# Editing a helical minibinder against FlgC

The site on FlgC, a flagellar basal-body rod protein from Gammaproteobacteria, posed a problem of mixed chemistry. Its long helical surface interspersed methionine, leucine and alanine with polar and charged residues, so a partner had to cover nonpolar patches while accommodating their polar neighbours.

Target sequence: MSFDSIYRIAGSSMNAQTVRLNTVASNLANTDSAAANPADVYQARKPMFAAVYENNSLTRGVGLGGAHVQVLDVVTSGAEPKRRYEPGNPLADGEGYVYYPDINEIEEMTDMMSATRSFETGVEVLNRVKSMQQSLLRLGEV

Starting binder sequence: DEQEEIFEIMLEQLEEVIKALEAVVKKKRKKKKKKDPDGKDKDDPDEKIKRLIKKVIKIKKKKKEQLRKIYNDVIEEEDE

In silico complex, binder last:
């Protein structure tokens, strides 16, 4: 396995955490995106992940051993919208109700912190890979 | 060149996330009115969310600088 492959694996893992953060940001930005028609309400977005197993001496040396997460897709939630009585809201329907996305802000905050920590770890892995690459070049093997 | 591409993509995506999070904070500020002199914002769930997002933005900006340093070391400090 070349160092380019390891950079690619680490980069894809960090990219998955970035997609996760983009999904959280979109959901949090739309917690108040009301609609008069429940069919028009913003649907929360959720990343789908797959475990990818990489376990060799090089990946183990930089902390990539074991399972890694990759984003397969970003899908919409099927959650039903929340209904609120807000007759003064210009988006209210004829009965005075406004429909909001069913977004759990606490769950989104938890996901945000998890993705942030995973990204920080990824930066440390990249630094270790760089250090290994530089050390091997200094050994003068060519 | 593959290494450059990987780092450039990561830096671009990180900048986009930072901008998206900053926009969320700005949108949540519209709920905060000037007429709130009694300090309710400490108990307001929206204020807790804003504080957490600002903390994440600060962390991501710091890690963006660390990534830039790693990128430069991999490329032997070419100016960009």
């Amino acid at each position: 396995m070349s160092f380019d492959s390891i950079y690619r694996i680490a980069g894809s893992s960090m990219n998955a955490q970035t997609v996760r953060l983009n999904t959280v940001a979109s959901n949090l930005a739309n917690t108040d995106s009301a609609a008069a028609n429940p069919a028009d309400v913003y649907q929360a977005r959720k990343p789908m992940f797959a475990a990818v197993y990489e376990n060799n001496s090089l990946t183990r040396g930089v902390g990539l051993g074991g399972a890694h997460v990759q984003v397969l897709d970003v899908v919409t939630s099927g959650a039903e919208p929340k209904r609120r009585y807000e007759p003064g809201n210009p988006l209210a329907d004829g009965e005075g109700y406004v429909y909001y996305p069913d977004i759990n802000e606490i769950e989104e905050m938890t996901d945000m912190m998890s993705a942030t920590r995973s990204f920080e770890t990824g930066v440390e892995v990249l630094n270790r890979v760089k250090s290994m690459q530089q050390s091997l070049l200094r050994l003068g093997e060519v | 060149d593959e290494q450059e591409e990987i780092f450039e993509i990561m830096l671009e995506q990180l900048e986009e996330v930072i901008k998206a999070l900053e926009a969320v904070v700005k949108k949540k500020r519209k709920k905060k009115k000037k007429k709130d002199p009694d300090g309710k914002d400490k108990d307001d769930p929206d204020e807790k969310i804003k504080r957490l997002i600002k903390k994440v933005i600060k962390i991501k900006k710091k890690k963006k600088e660390q990534l830039r340093k790693i990128y430069n070391d991999v490329i032997e400090e070419e100016d960009e």

The 80-residue binder laid two helices along this surface. All structures and binding outcomes described here were computed, and none was measured. A script chose each edit and applied it to the parent sequence, meaning the best design at that point.

## Methionine 10 to leucine

Changing methionine 10 to leucine, in the binder's first helix, gave a variant that came out ahead in the prediction. Methionine had rested against the target's Met14 and Leu126, whereas leucine met Gly11 and Met14. The shorter, less flexible side chain may have fitted better over the space left by glycine. This variant became the parent sequence.

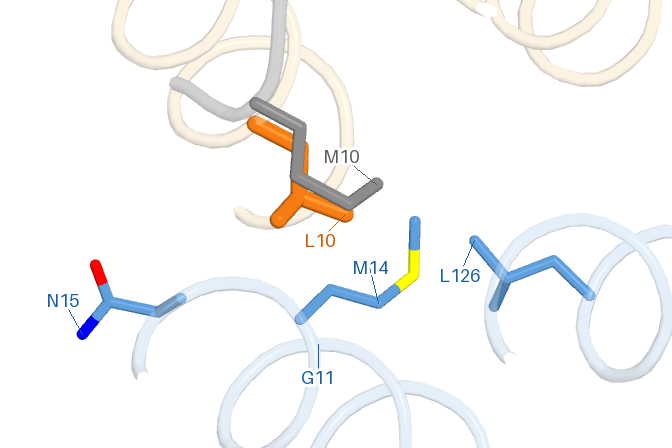
Methionine 10 to leucine, with the old side chain in gray, the new one in orange, and target Gly11, Met14, Asn15 and Leu126 in blue. Dashes in these pictures mark polar contacts in a single prediction; some don't hold up in repeat predictions, and the text doesn't count them.

## Aspartate 46 to glutamate

The prediction was about level after the edit of aspartate 46 to glutamate, in the second helix. Aspartate had lain near the target's acidic Asp32 and Glu105. Glutamate cleared Glu105 but remained near Asp32, so some repulsion probably persisted, and binder Glu77 lost touch with target Gln134. The parent sequence was retained.

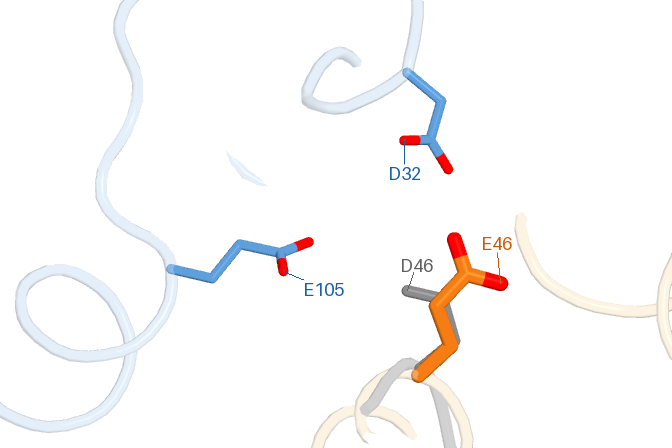
Aspartate 46 to glutamate, with target Asp32 and Glu105.

## Valine 17 to phenylalanine

With the first-helix edit of valine 17 to phenylalanine, the design came out behind in the prediction and was not kept. Valine had touched the target's Thr18 and Leu21; the ring left Thr18 and reached Leu21, Ala25 and Met112. Nearby nonpolar contacts rearranged, and binder Lys28 lost its hydrogen bonds to the target. The added bulk may have disturbed the seating of the helix.

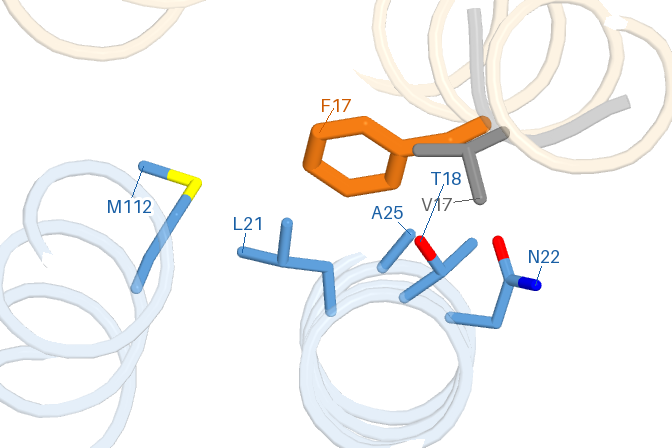
Valine 17 to phenylalanine, with target Thr18, Leu21, Asn22, Ala25 and Met112.

## Leucine 21 to valine

The edit of binder leucine 21 to valine fell far behind in the prediction and was discarded. This first-helix leucine had only grazed the target's Ala25 and Met112, yet with valine the binder could not be placed reliably. Those light contacts hardly explained so large an effect. Valine branches next to the backbone and favors helices less than leucine, which may have mattered.

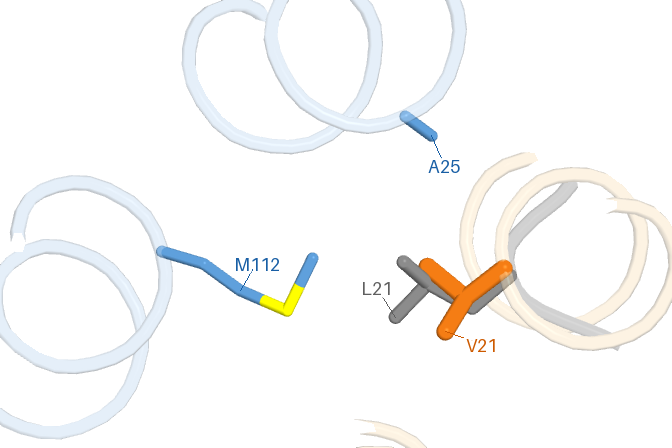
Binder leucine 21 to valine, with target Ala25 and Met112.

## Valine 74 to alanine

Near the end of the second helix, changing valine 74 to alanine left the variant behind in the prediction. Valine had leaned on the target's Lys130, while alanine made no lasting contact. Lysine has a hydrocarbon stem beneath its charge, and a lone methyl group was probably too short to cover it. Valine was kept.

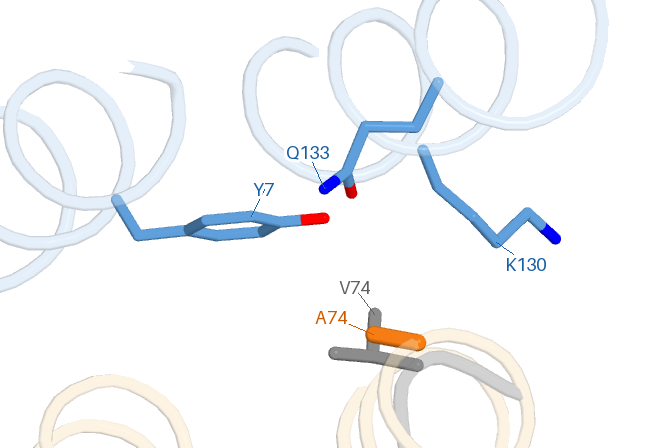
Valine 74 to alanine, with target Tyr7, Lys130 and Gln133.

## Isoleucine 53 to methionine

The variant carrying isoleucine 53 to methionine came out behind in the prediction and was dropped. Both side chains reached from the second helix to the target's Leu28 and Met112, so the local contacts offered no explanation. Binder Lys28 lost its hydrogen bond to the backbone of target Leu28. Methionine's greater flexibility may also have made it costlier to hold in place.

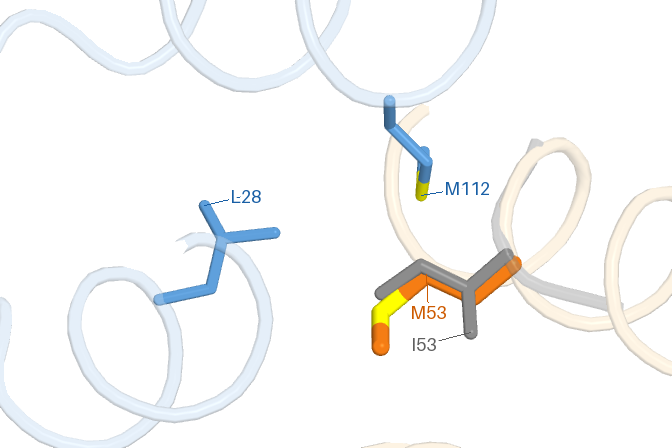
Isoleucine 53 to methionine, with target Leu28 and Met112.

## Lysine 28 to glutamate

Changing lysine 28 to glutamate, late in the first helix, put the design behind in the prediction. Lysine had formed a salt bridge with the target's Glu105 and hydrogen bonds to Thr31 and the Leu28 backbone. Glutamate sustained none of these, as expected for an acid that neither complements Glu105 nor donates to a backbone carbonyl. Lysine stayed in the parent sequence.

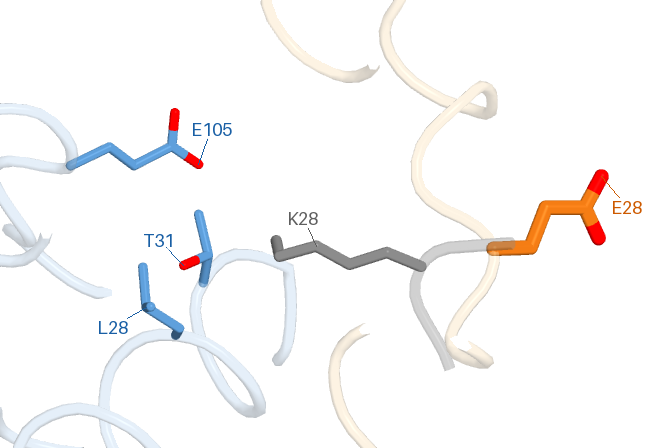
Binder lysine 28 to glutamate, with target Leu28, Thr31 and Glu105.

## Leucine 14 to tyrosine

The prediction placed the first-helix edit of leucine 14 to tyrosine far behind, and it was not adopted. Both residues touched the target's Phe119. However, binder Ile59 parted from target Thr116, binder Lys60 parted from target Leu21, and binder Lys28 lost its backbone hydrogen bond. The larger ring may have wedged the second helix away from the surface.

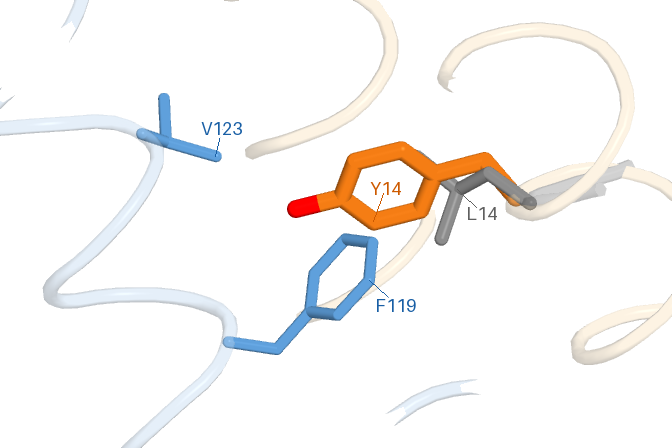
Leucine 14 to tyrosine, with target Phe119 and Val123.

## Isoleucine 59 to threonine

Changing isoleucine 59 to threonine, in the second helix, left the prediction essentially unchanged. Isoleucine had touched the target's Thr116 and Glu120, and threonine kept only Glu120. These polar neighbours apparently had little need of a large hydrophobe. The bond from binder Lys28 to the target backbone vanished here too, suggesting that it was dispensable. The edit was not carried forward.

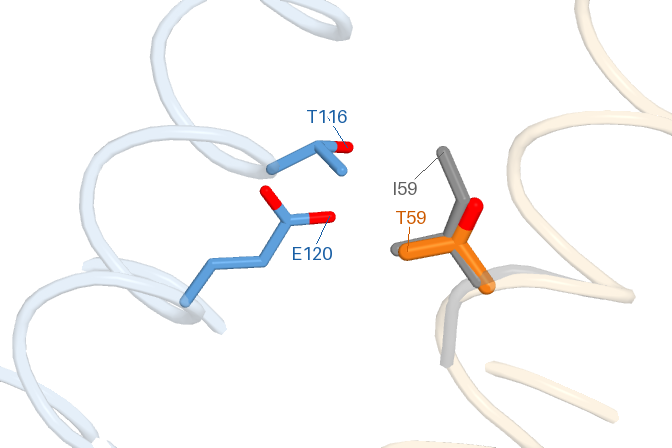
Isoleucine 59 to threonine, with target Thr116 and Glu120.

## Leucine 21 to isoleucine

Changing binder leucine 21 to isoleucine gave a variant that came out far behind in the prediction and was set aside. The light contacts with the target's Ala25 and Met112 again gave way to an uncertain placement of the binder. Isoleucine matches leucine in size but shares valine's branching beside the backbone, so the two results pointed to shape or helix preference more than volume.

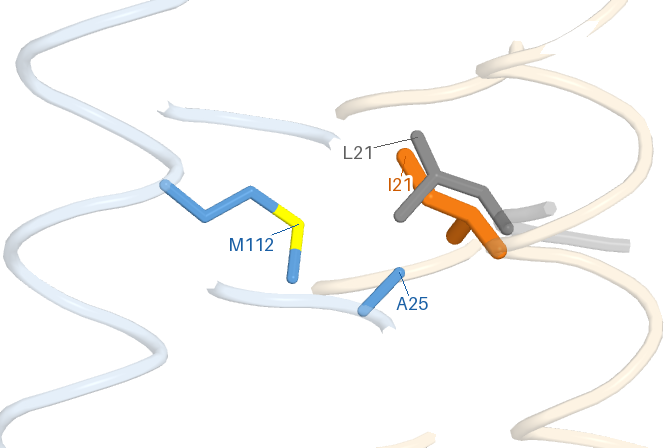
Binder leucine 21 to isoleucine, with target Ala25 and Met112.

## Leucine 52 to arginine

The second-helix edit of leucine 52 to arginine came out roughly even in the prediction. Leucine had lain across the target's Met109, Met112 and Met113, while arginine touched only Met109. The position may have been exposed enough for arginine to offer its hydrocarbon stem while keeping its charge in water. The parent sequence stood.

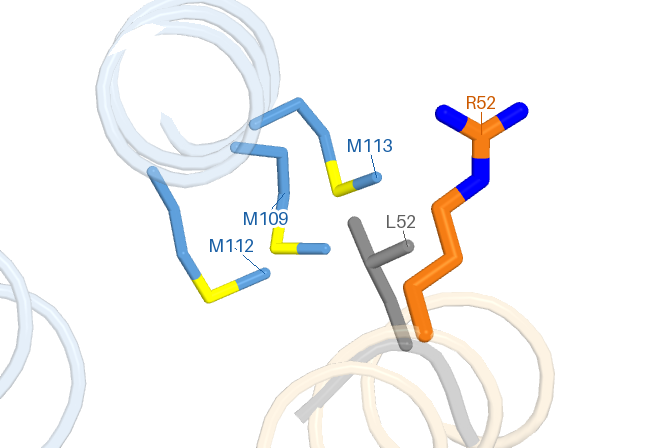
Leucine 52 to arginine, with target Met109, Met112 and Met113.

## Isoleucine 70 to leucine

After the edit of isoleucine 70 to leucine, the design trailed in the prediction, so isoleucine was retained. Either residue met the target's Leu126, Asn127 and Lys130. Farther along the second helix, however, binder Val74 lost target Lys130 and binder Glu77 lost target Gln134. Moving the side chain's branch point may have loosened this end of the helix.

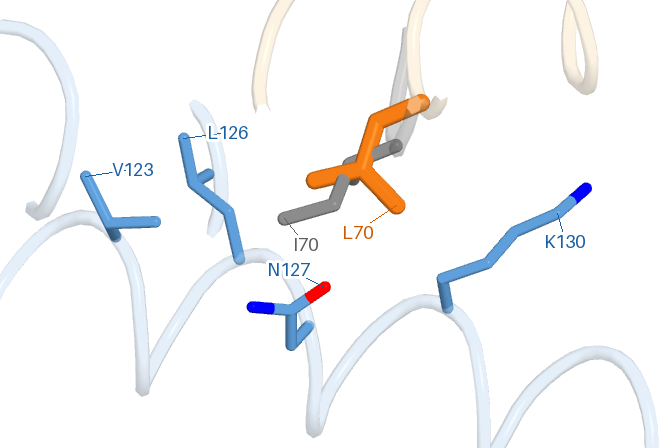
Isoleucine 70 to leucine, with target Val123, Leu126, Asn127 and Lys130.

## Valine 24 to alanine

Changing valine 24 to alanine made little difference to the prediction, and the edit was not kept. Valine had reached from the first helix to the target's Ala25, Leu28 and Ala29. Alanine held only Ala29, but binder Lys27 gained a hydrogen bond to target Asn30. That bond, or alanine's preference for helices, may have offset the lost contact.

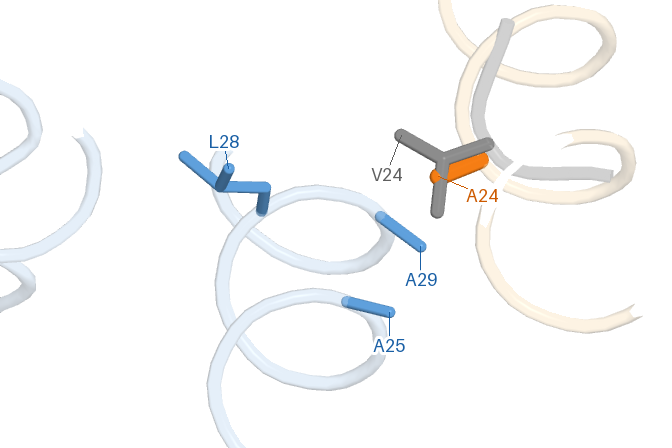
Valine 24 to alanine, with target Ala25, Leu28 and Ala29.

## Isoleucine 6 to tyrosine

Early in the first helix, the edit of isoleucine 6 to tyrosine came out behind in the prediction. Isoleucine had nestled against the target's Tyr7 and Arg8, whereas tyrosine merely brushed Arg8. Contacts shifted down the helix, with binder Val17 trading target Thr18 for Asn22. The ring apparently fitted less well than the compact aliphatic side chain, which was retained.

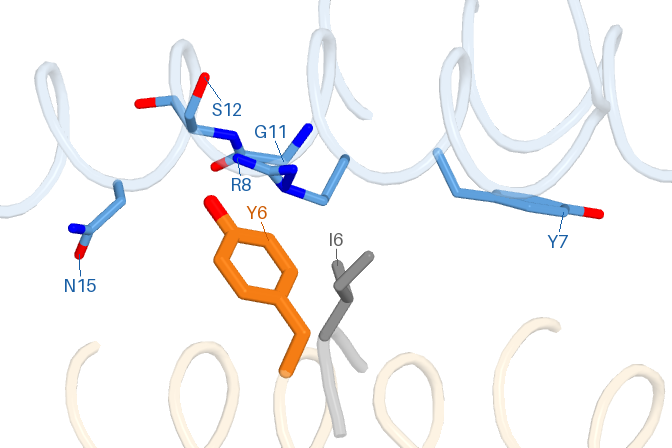
Isoleucine 6 to tyrosine, with target Tyr7, Arg8, Gly11, Ser12 and Asn15.

## Valine 24 to tyrosine

Changing valine 24 to tyrosine sent the design far behind in the prediction, and the variant was abandoned. Valine had sat against the target's Ala25, Leu28 and Ala29; with tyrosine, no dependable arrangement of the complex emerged. Since alanine had been tolerated, the helices probably approached too closely here to admit a ring.

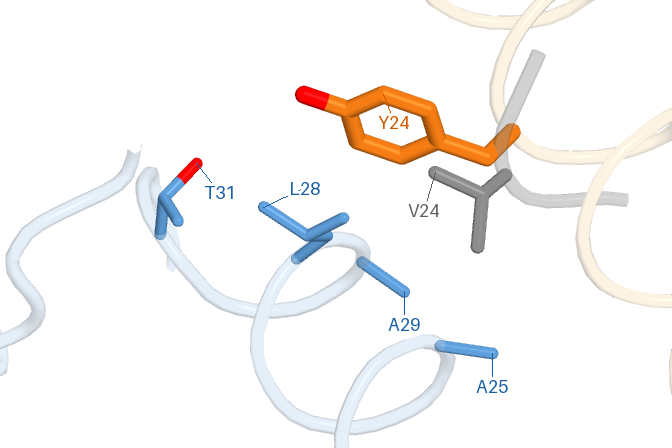
Valine 24 to tyrosine, with target Ala25, Leu28, Ala29 and Thr31.

## Valine 56 to serine

In the second helix, the edit of valine 56 to serine came out ahead in the prediction. Serine preserved valine's contact with the target's Met112. Elsewhere, binder Gln13 gained a hydrogen bond to target Thr18, binder Leu21 settled against target Met112, and binder Ile53 reached target Met109. Binder Leu10 left target Gly11, and binder Lys28 lost its hydrogen bonds. The smaller side chain may have let the helices reseat more favorably. This variant became the parent sequence.

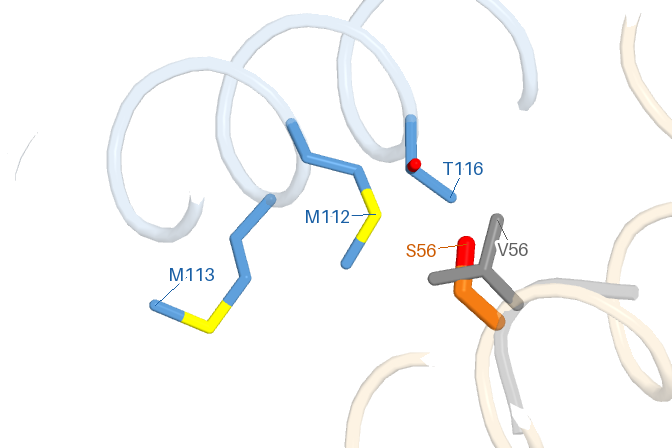
Valine 56 to serine, with target Met112, Met113 and Thr116.

## Lysine 33 to arginine

The variant with lysine 33 to arginine tied, approximately, with the parent sequence in the prediction and did not replace it. The position lay in the loop between the binder's helices, and neither residue engaged the target consistently. Exchanging positive side chains away from the interface presumably altered little.

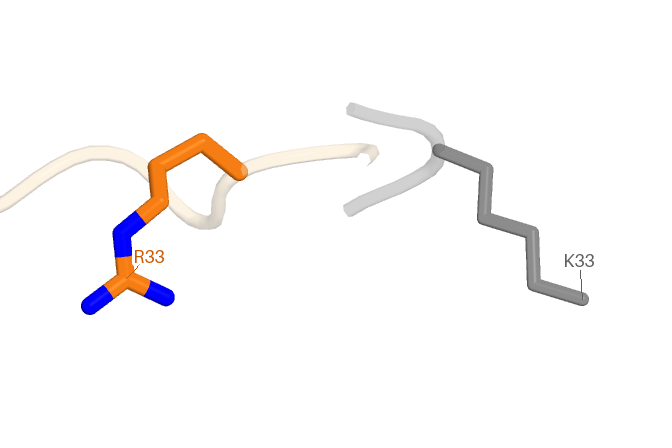
Lysine 33 to arginine, with the old binder laid onto the new pose and no target residue near enough to draw.

## Lysine 60 to leucine

Changing lysine 60 to leucine, in the second helix, moved the design ahead in the prediction, and the edit was kept. Lysine had touched the target's Leu21 and hydrogen-bonded to Thr116, while leucine made nonpolar contact with both. Binder Ser56 now hydrogen-bonded to target Thr116 and binder Ile59 rested against it, although binder Leu21 slipped from target Met112. Leucine probably covered this patch without the cost of partly burying a charge, while serine supplied the polar partner.

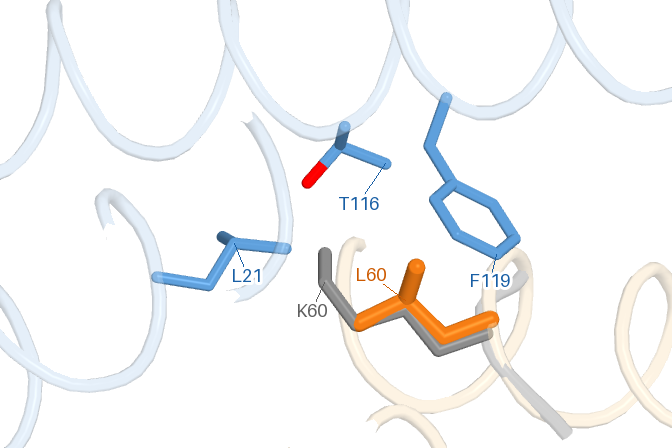
Lysine 60 to leucine, with target Leu21, Thr116 and Phe119.

## The resulting design

The best design combined methionine 10 to leucine, valine 56 to serine and lysine 60 to leucine. It came out far ahead of the starting binder in the prediction, with a confidently modelled interface.

Final binder sequence: DEQEEIFEILLEQLEEVIKALEAVVKKKRKKKKKKDPDGKDKDDPDEKIKRLIKKSIKILKKKKEQLRKIYNDVIEEEDE

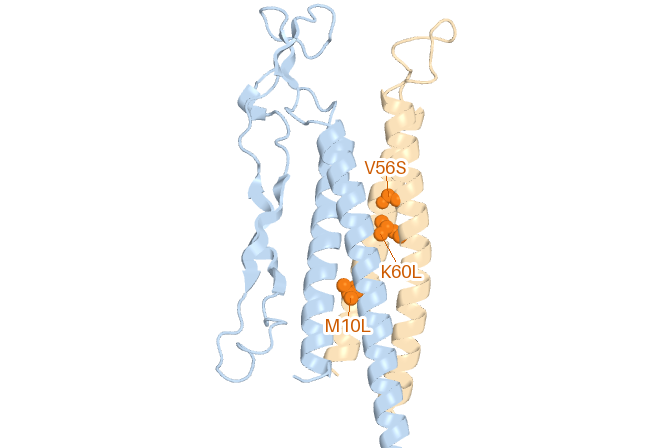
The whole final complex, with the target in pale blue, the binder in pale orange and the side chains that differ from the start as orange spheres.

## What the predictions favored at this site

Along the binder's first helix, the predictions favored compact aliphatic side chains: Ile6 against target Tyr7 and Arg8, Leu10 against Met14, Leu14 against Phe119, and Val17 against Thr18 and Leu21. Binder position 21 called for leucine, and position 24 for something as small as valine or alanine. Binder Lys28 supplied a positive partner for target Glu105.

Along the second helix, they favored Ile53 against target Met109 and Met112, and Ile70 and Val74 against target Lys130. Around target Thr116, the preferred pairing was a small polar Ser56 with a nonpolar Leu60. Binder positions 33, 46, 52 and 59 tolerated the substitutions tried.

The predictions argued against aromatic rings at binder positions 6, 14, 17 and 24, branching beside the backbone at 21, a negative charge at 28, and shortening at 74. Even conservative replacements at 53 and 70 were disfavored, suggesting that side-chain shape mattered as well as hydrophobicity.